The binder covered a largely helical surface of a MarR family transcriptional regulator from Actinomycetes, where aromatic and aliphatic side chains lay among charged ones. The starting design was a 65-residue minibinder with three helices. No experiments informed this work; all structures and binding effects were computational predictions.

Target sequence: MFTELDRHRRTLSQRATLGTADMRLLWLLSDDEPRTLKQIAERLGLEQSTANRQVNAAVTAGLLVRERDHSAAPYRFTATPRGAREFERNLHATLDTYRHALNALGPDRARFLDLLQKFLDACGGSLDAETTVIRRDELG

Starting binder: SREEKEEKAFRIILRFFQKILFFGPDDITEEDYEEFRKVREEFKGDDWFEDLLVMLLLFYFFLFN

Backbone model:
């Protein structure tokens, strides 16, 4: 009980909001598959220099760990246990905020979600048509 | 319990979204599709599940736009 309470206390004191860069990295790496900087940059749609800066900042913050199998192998990155916990904490906090906002709409919730879907579909033609199509087709 | 079912489903959905959004449909295995389909059937018509799907899409939009 005291050990669990102390751990909860430390978690609360560390609940500074993760930035979007850290959330993107941690979501991508949430399957615990080690990935190279090139793979991270490619999957996040980032320039190599931007990805390098973001990944190194996350390593310094204790969210990621850098490893290599041998001196000739490329470095690969995974989320630390703390990084995974912080990602889930920040994700749940964000989703809870969204859920609260949806509930505040009361009977208008369904209409809002329908209108939001139509708006996002219209934006998909100019922003990211693949993302919009995936959302409509894959989610049912 | 309901909480355990929701936690398990959340993990499956989050993993499925991670694959779809970052890797695309070609990297999604038949097992991944089957797991997602089972969760969708188990929670069909459930407001918790439908809200979660929309909220994860909004979260993705926030992160990348």
């Amino acid at each position: 009980m005291f050990t669990e309470l102390d751990r909860h206390r430390r978690t609360l004191s560390q609940r500074a909001t993760l930035g979007t860069a850290d959330m993107r990295l941690l979501w991508l790496l949430s399957d615990d598959e080690p990935r190279t900087l090139k793979q991270i940059a490619e999957r996040l749609g980032l320039e190599q220099s931007t990805a390098n800066r973001q990944v190194n900042a996350a390593v310094t913050a204790g969210l990621l760990v850098r490893e290599r199998d041998h001196s000739a192998a490329p470095y690969r990155f995974t989320a630390t246990p703390r990084g995974a916990r912080e990602f889930e904490r920040n994700l749940h906090a964000t989703l809870d905020t969204y859920r609260h906002a949806l509930n505040a709409l009361g009977p208008d919730r369904a209409r809002f979600l329908d209108l939001l879907q139509k708006f996002l579909d219209a934006c998909g033609g100019s922003l990211d048509a693949e993302t919009t199509v995936i959302r409509r087709d894959e989610l049912g | 319990s309901r909480e355990e079912k929701e936690e398990k489903a959340f993990r499956i959905i989050l993993r499925f979204f991670q694959k779809i959004l970052f890797f695309g449909p070609d990297d999604i295995t038949e097992e991944d599709y089957e797991e997602f389909r089972k969760v969708r059937e188990e929670f069909k018509g459930d407001d918790w599940f439908e809200d979660l799907l929309v909220m994860l899409l909004l979260f993705y939009f926030f992160l990348f736009n």

Each variant was made from, and compared with, the incumbent, the best design up to that point. All substitutions were in the binder.

Variant 1 combined F23V and L63F. In helix 1, Phe23 had contacted target Leu28, Arg35 and Arg43; in helix 3, Leu63 had met target Thr20, Met23, Arg24 and Trp27. Computed binding went down. No reliable bound arrangement emerged, so lost bulk at 23 and crowding at 63 both remained possible causes.

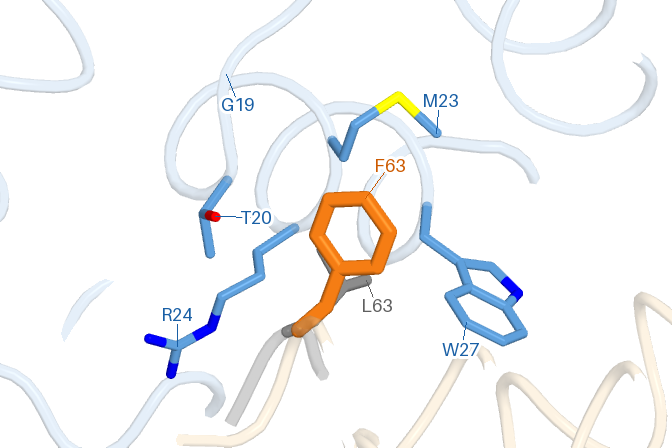
L63F near target Thr20, Met23, Arg24 and Trp27, with the old side chain gray, the new one orange and target residues blue. In every panel, a dashed line is a polar contact in that particular model; only those that persist from model to model count as bonds in the text.

Variant 2 carried R40K in helix 2 and F61W in helix 3, where the old residues had only grazed target Glu138 and Leu120, respectively. It was predicted to bind more tightly and became the incumbent. The binder repositioned, with Lys40 lightly touching target Asp137 and Glu138, and Trp61 resting against target Leu120 and Cys123. The larger ring may have buried more surface, but neither substitution was tested alone.

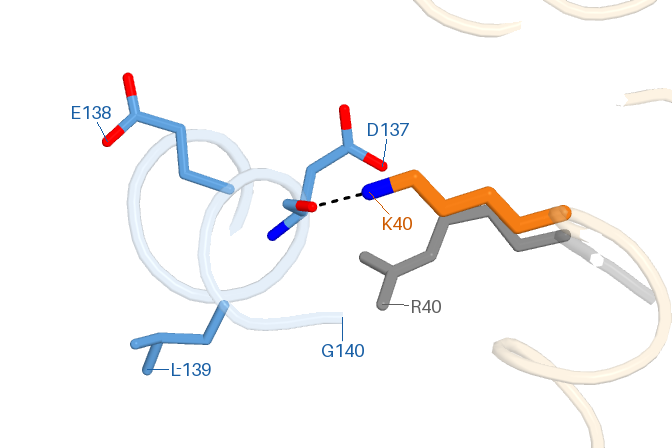
R40K beside target Asp137, Glu138, Leu139 and Gly140.

Variant 3 introduced I20L at a helix 1 position with no persistent target contact. Computed binding was essentially unchanged, and the incumbent stayed. Leu20 only brushed target Glu130, and contacts gained elsewhere brought no evident benefit.

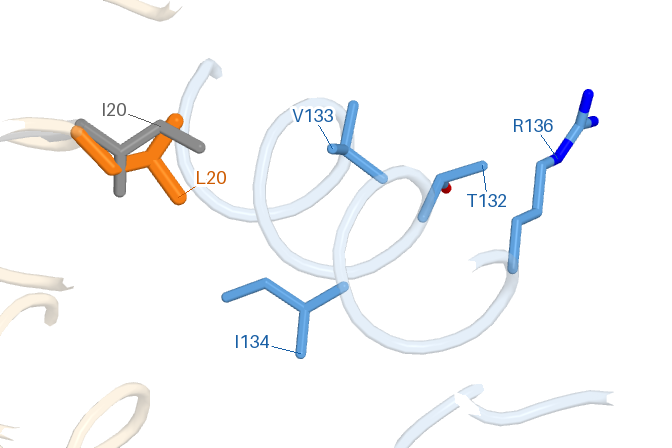
I20L near target Thr132, Val133, Ile134 and Arg136.

Variant 4 paired E7A with D51G. Glu7, in helix 1, had sat near the like-charged target Glu88, while Asp51, in helix 3, had touched target Leu102 and formed a salt bridge with Arg109. The pair was expected to reduce affinity. Ala7 made no lasting contact, Gly51 made only faint ones, and the binder moved, although its Glu50 picked up the target arginine. Losing the aspartate and placing flexible glycine in a helix may have outweighed any relief of repulsion.

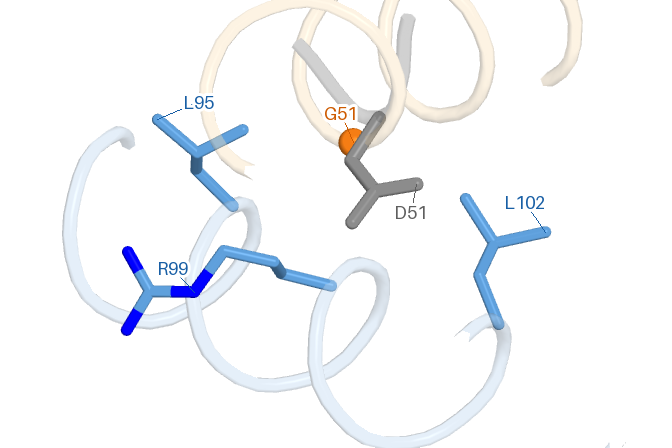
D51G near target Leu95, Arg99 and Leu102, with the old binder overlaid on the new pose.

Variant 5 contained Q18H and P25E. Gln18, in helix 1, had lain against target Trp27 and Asp31, hydrogen bonding to Asp31 and the Leu28 backbone; Pro25, in the following loop, had no stable partner. Computed binding went up sharply, and this variant became the incumbent. His18 hydrogen bonded to the backbone of target Trp27 and Leu28 while contacting both residues and Asp31, and Glu25 hydrogen bonded to target Thr132. A compact polar ring and a newly engaged loop could each have contributed.

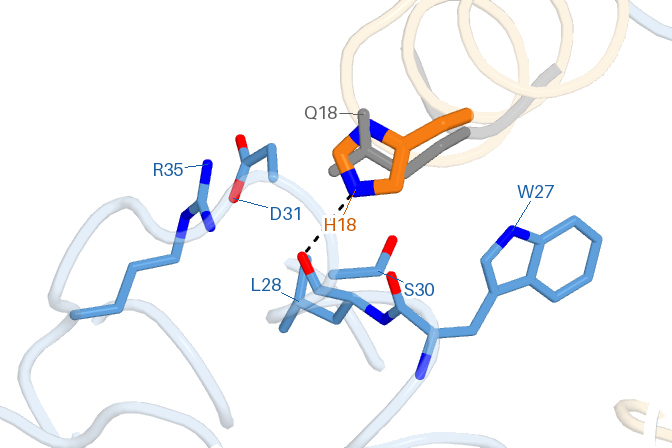
Q18H among target Trp27, Leu28, Ser30, Asp31 and Arg35.

Variant 6 made F59Y and Y60M in helix 3. Phe59 had nestled among target Met23, Trp27, Leu91 and Thr94, and Tyr60 had touched target Trp27. The variant was predicted to bind more weakly. Both replacements kept those partners, although contacts with target Leu44, Arg109 and Asp137 were lost elsewhere. A hydroxyl in a mostly nonpolar site, or the loss of a ring at 60, may have been responsible.

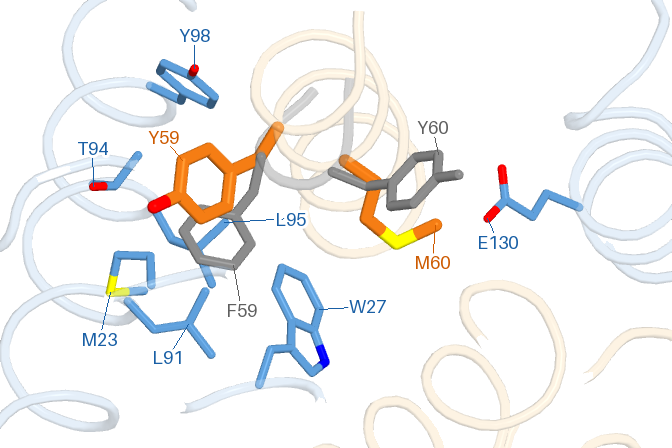
F59Y and Y60M with target Met23, Trp27, Leu91, Thr94, Leu95, Tyr98 and Glu130.

In variant 7, E50R replaced a helix 3 glutamate that had formed a salt bridge with target Arg109. This substitution was expected to reduce affinity. Arg50 lay against target Leu113 without the bridge, and binder Asp47 and Lys40 lost contacts with target Arg109 and Asp137, respectively. Charge reversal probably disrupted the acidic patch facing the target arginine.

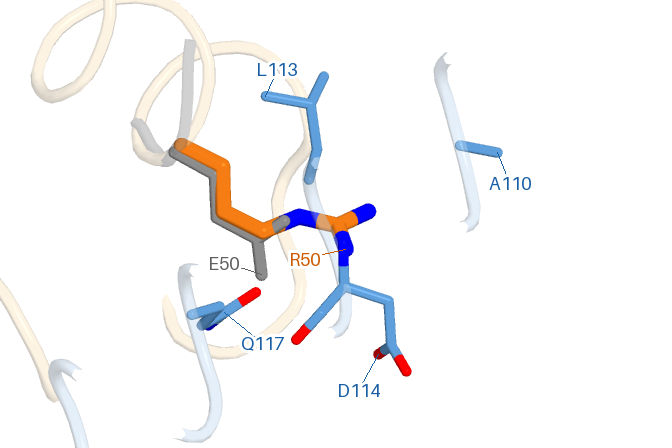
E50R near target Ala110, Leu113, Asp114 and Gln117, with the old binder overlaid on the new pose.

Variant 8 introduced L14F in helix 1, where the incumbent's leucine had contacted target Leu91. Computed binding went up, making this the new incumbent. Phe14 retained that partner and also reached target Trp27 and Phe87, while binder Phe17 gained contact with the same tryptophan. The larger ring probably filled this aromatic, hydrophobic site more completely.

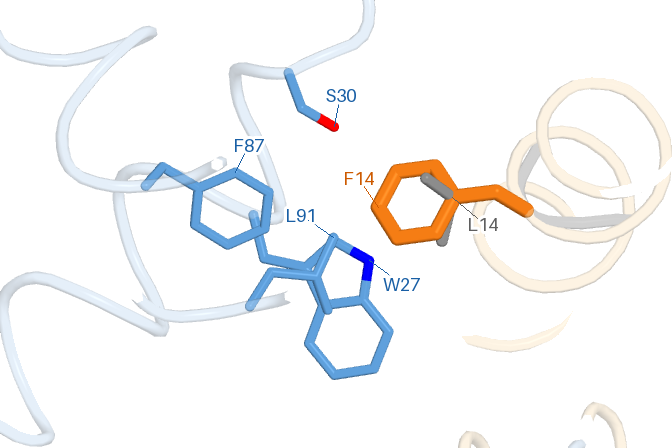
L14F among target Trp27, Ser30, Phe87 and Leu91.

Variant 9 combined R15K and L21F in helix 1. Arg15 had no consistent partner in the incumbent, and Leu21 had touched target Trp27. Predicted affinity stayed about level, and the incumbent was retained. Lys15 remained unengaged and Phe21 met only the same tryptophan, suggesting that the added bulk found no further surface to cover.

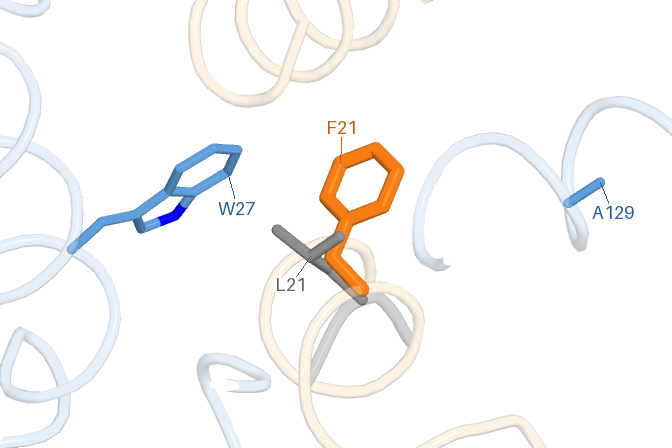
L21F beside target Trp27 and Ala129.

Variant 10 joined I20L with E50R. By then Ile20 contacted target Ala129 and Thr132, while Glu50 bridged to target Arg109 and touched Leu113. The combination was predicted to bind more weakly. Leu20 lost its hold on the target, and Arg50 placed a positive charge near target Arg109. Repulsion was a likely cause, though the change at 20 may have added to it.

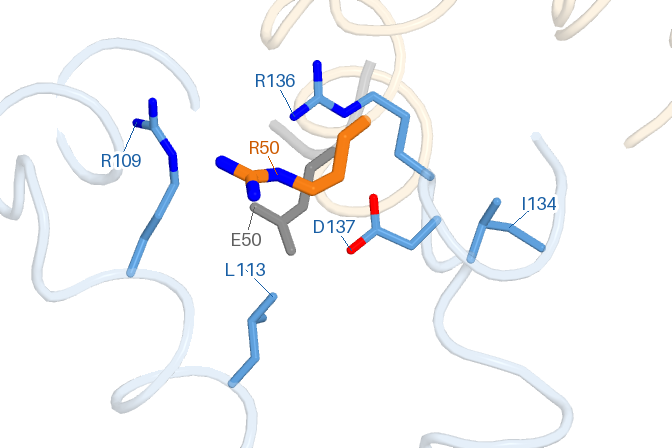
E50R with target Arg109, Leu113, Ile134, Arg136 and Asp137.

Variant 11 made V54L in helix 3, where the valine had sat against target Leu102 and Leu113. Computed binding went down. Leu54 kept only Leu113, and binder Glu50 lost its salt bridge to target Arg109. The longer side chain may have fitted poorly and disturbed its neighbors.

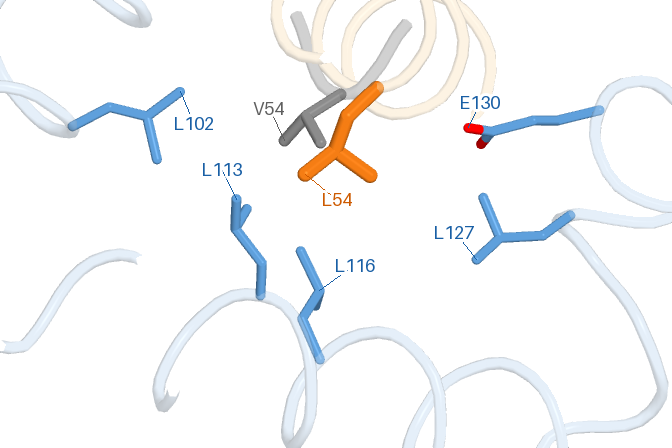
V54L near target Leu102, Leu113, Leu116, Leu127 and Glu130.

Variant 12 carried R11M and F22I in helix 1. Arg11 had formed a salt bridge with target Glu88, and Phe22 had contacted target Trp27, Leu28 and Leu44. Together they were expected to reduce affinity greatly. Met11 found no partner, and Ile22 no longer reached target Leu44, despite a new backbone hydrogen bond to target Arg43. Both the missing charge pair and the reduced hydrophobic coverage plausibly mattered.

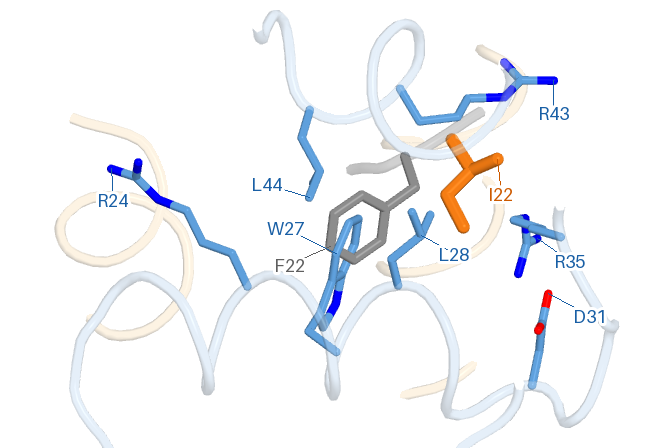
F22I among target Arg24, Trp27, Leu28, Asp31, Arg35, Arg43 and Leu44.

Variant 13 paired I20L with V54L, replacing residues that had touched target Ala129 and Thr132, and target Leu102 and Leu113, respectively. Weaker binding was predicted. Leu20 disengaged, whereas Leu54 kept both partners this time. Any penalty at 54 therefore seemed to involve fit or helix geometry more than a particular missing contact.

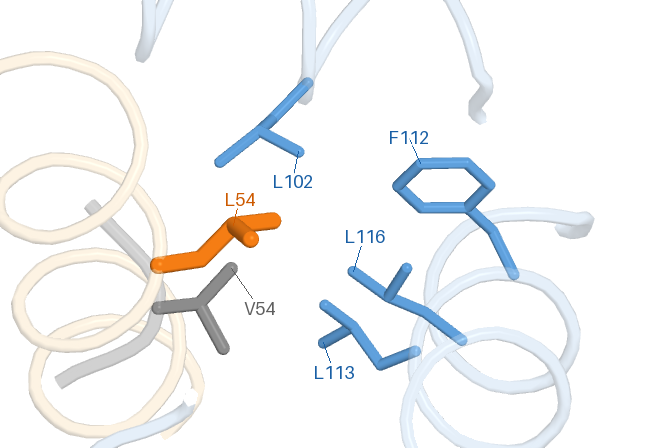
V54L with target Leu102, Phe112, Leu113 and Leu116.

Variant 14 applied E50R alone to the Phe14-containing incumbent, whose Glu50 had engaged target Arg109 and Leu113. Computed binding again went down. Arg50 kept the leucine contact but lay near the like-charged arginine, which binder Asp47 no longer rested against. This supported an electrostatic explanation.

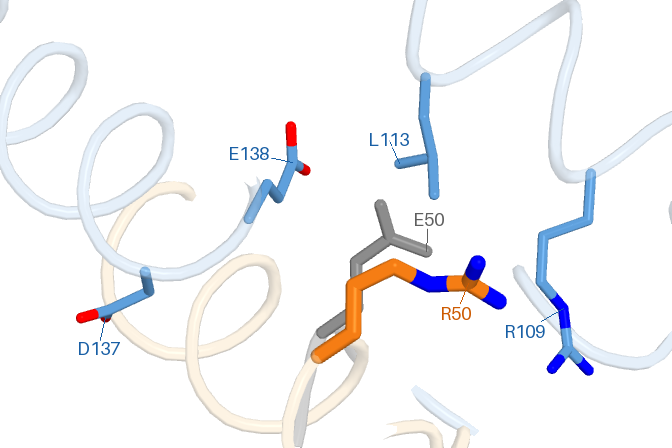
E50R near target Arg109, Leu113, Asp137 and Glu138.

Variant 15 combined I20L and F22Y. Ile20 had met target Ala129 and Thr132, and Phe22 had met target Trp27, Leu28 and Leu44. The design was predicted to bind more weakly. Leu20 switched to target Val133; Tyr22 kept the old partners and added target Arg43 and a hydrogen bond to the Arg24 backbone. Binder Phe64 lost target Leu44, but the contacts offered no clear explanation.

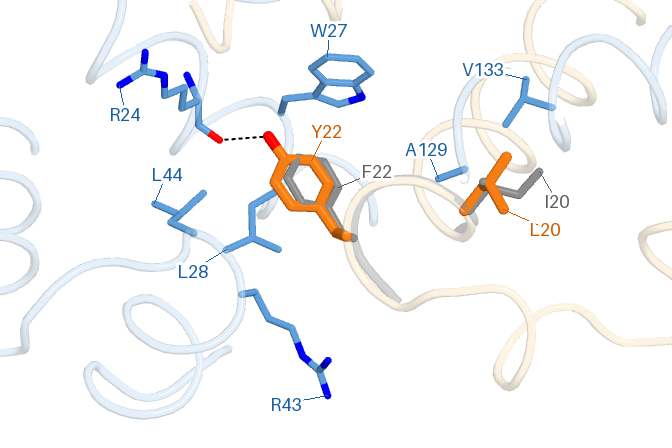
F22Y and I20L with target Arg24, Trp27, Leu28, Arg43, Leu44, Ala129 and Val133.

Variant 16 contained H18R and V54L. His18 had engaged target Trp27, Leu28 and Asp31, and Val54 had touched target Leu102 and Leu113. Computed binding went down steeply. Leu54 retained its partners. Arg18 kept the backbone hydrogen bonds and added a hydrogen bond to target Ser30 and a salt bridge with Asp31, but lost packing with Leu28 and approached the positive Arg35. Since V54L alone had been less damaging, those drawbacks probably outweighed the new bonds.

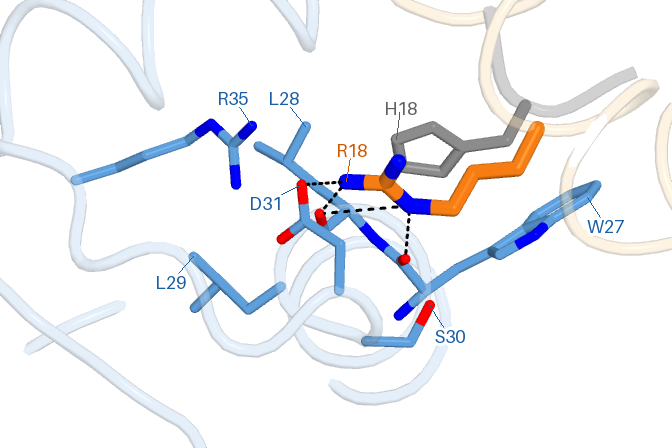
H18R among target Trp27, Leu28, Leu29, Ser30, Asp31 and Arg35.

Variant 17 made F10M and F22M in helix 1. Phe10 had contacted target Leu91, His92 and Leu95, and Phe22 had contacted target Trp27, Leu28 and Leu44. A large reduction in affinity was expected. Met10 kept the same partners, but Met22 lost target Leu44 while gaining a backbone hydrogen bond to target Arg43, and binder Arg11 lost its bridge to target Glu88. Flexible methionines may have filled these sites less well than rigid rings, though their separate effects were unresolved.

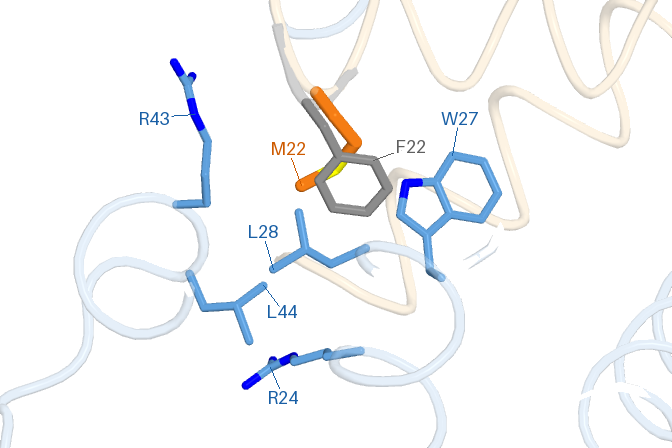
F22M near target Arg24, Trp27, Leu28, Arg43 and Leu44.

Variant 8 was the best design overall, carrying L14F, Q18H, P25E, R40K and F61W. It was predicted to bind far more tightly than the starting design, with a confidently modelled interface. In that model, Glu25 and Lys40 formed salt bridges with target Arg136 and Asp137, respectively, and Trp61 lay against target Glu130.

Final binder: SREEKEEKAFRIIFRFFHKILFFGEDDITEEDYEEFRKVKEEFKGDDWFEDLLVMLLLFYWFLFN

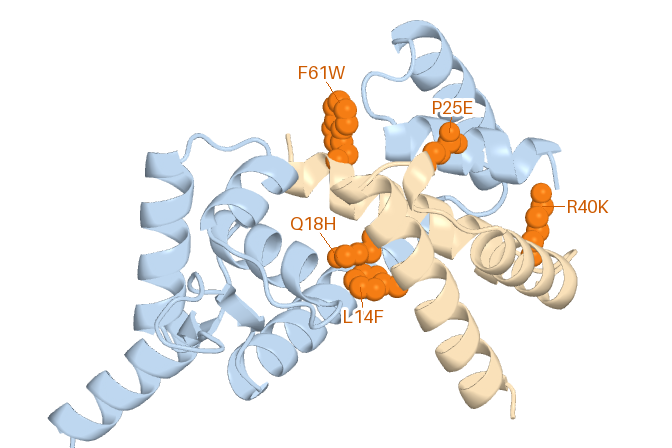
The final complex, with the target pale blue, the binder pale orange and side chains that differ from the start as orange spheres.

The predictions favored a hydrophobic, largely aromatic interface around target Trp27, Leu28 and Leu91, supplied by binder Phe10, Phe14, Phe22, Phe23, Phe59, Tyr60 and Leu63. Single substitutions gave the clearest guidance: phenylalanine over leucine at 14, valine over leucine at 54, and glutamate over arginine at 50, where binder Asp47, Glu50 and Asp51 faced target Arg109. Paired substitutions, with less certain attribution, favored His18 against the target backbone, Trp61, and complementary charges from Arg11, Glu25 and Lys40 toward target Glu88, Arg136 and Asp137. The predictions argued against positive charge near target Arg109 and extra bulk at 54 and, more tentatively, against arginine at 18, glycine at 51 and replacement of the interface phenylalanines.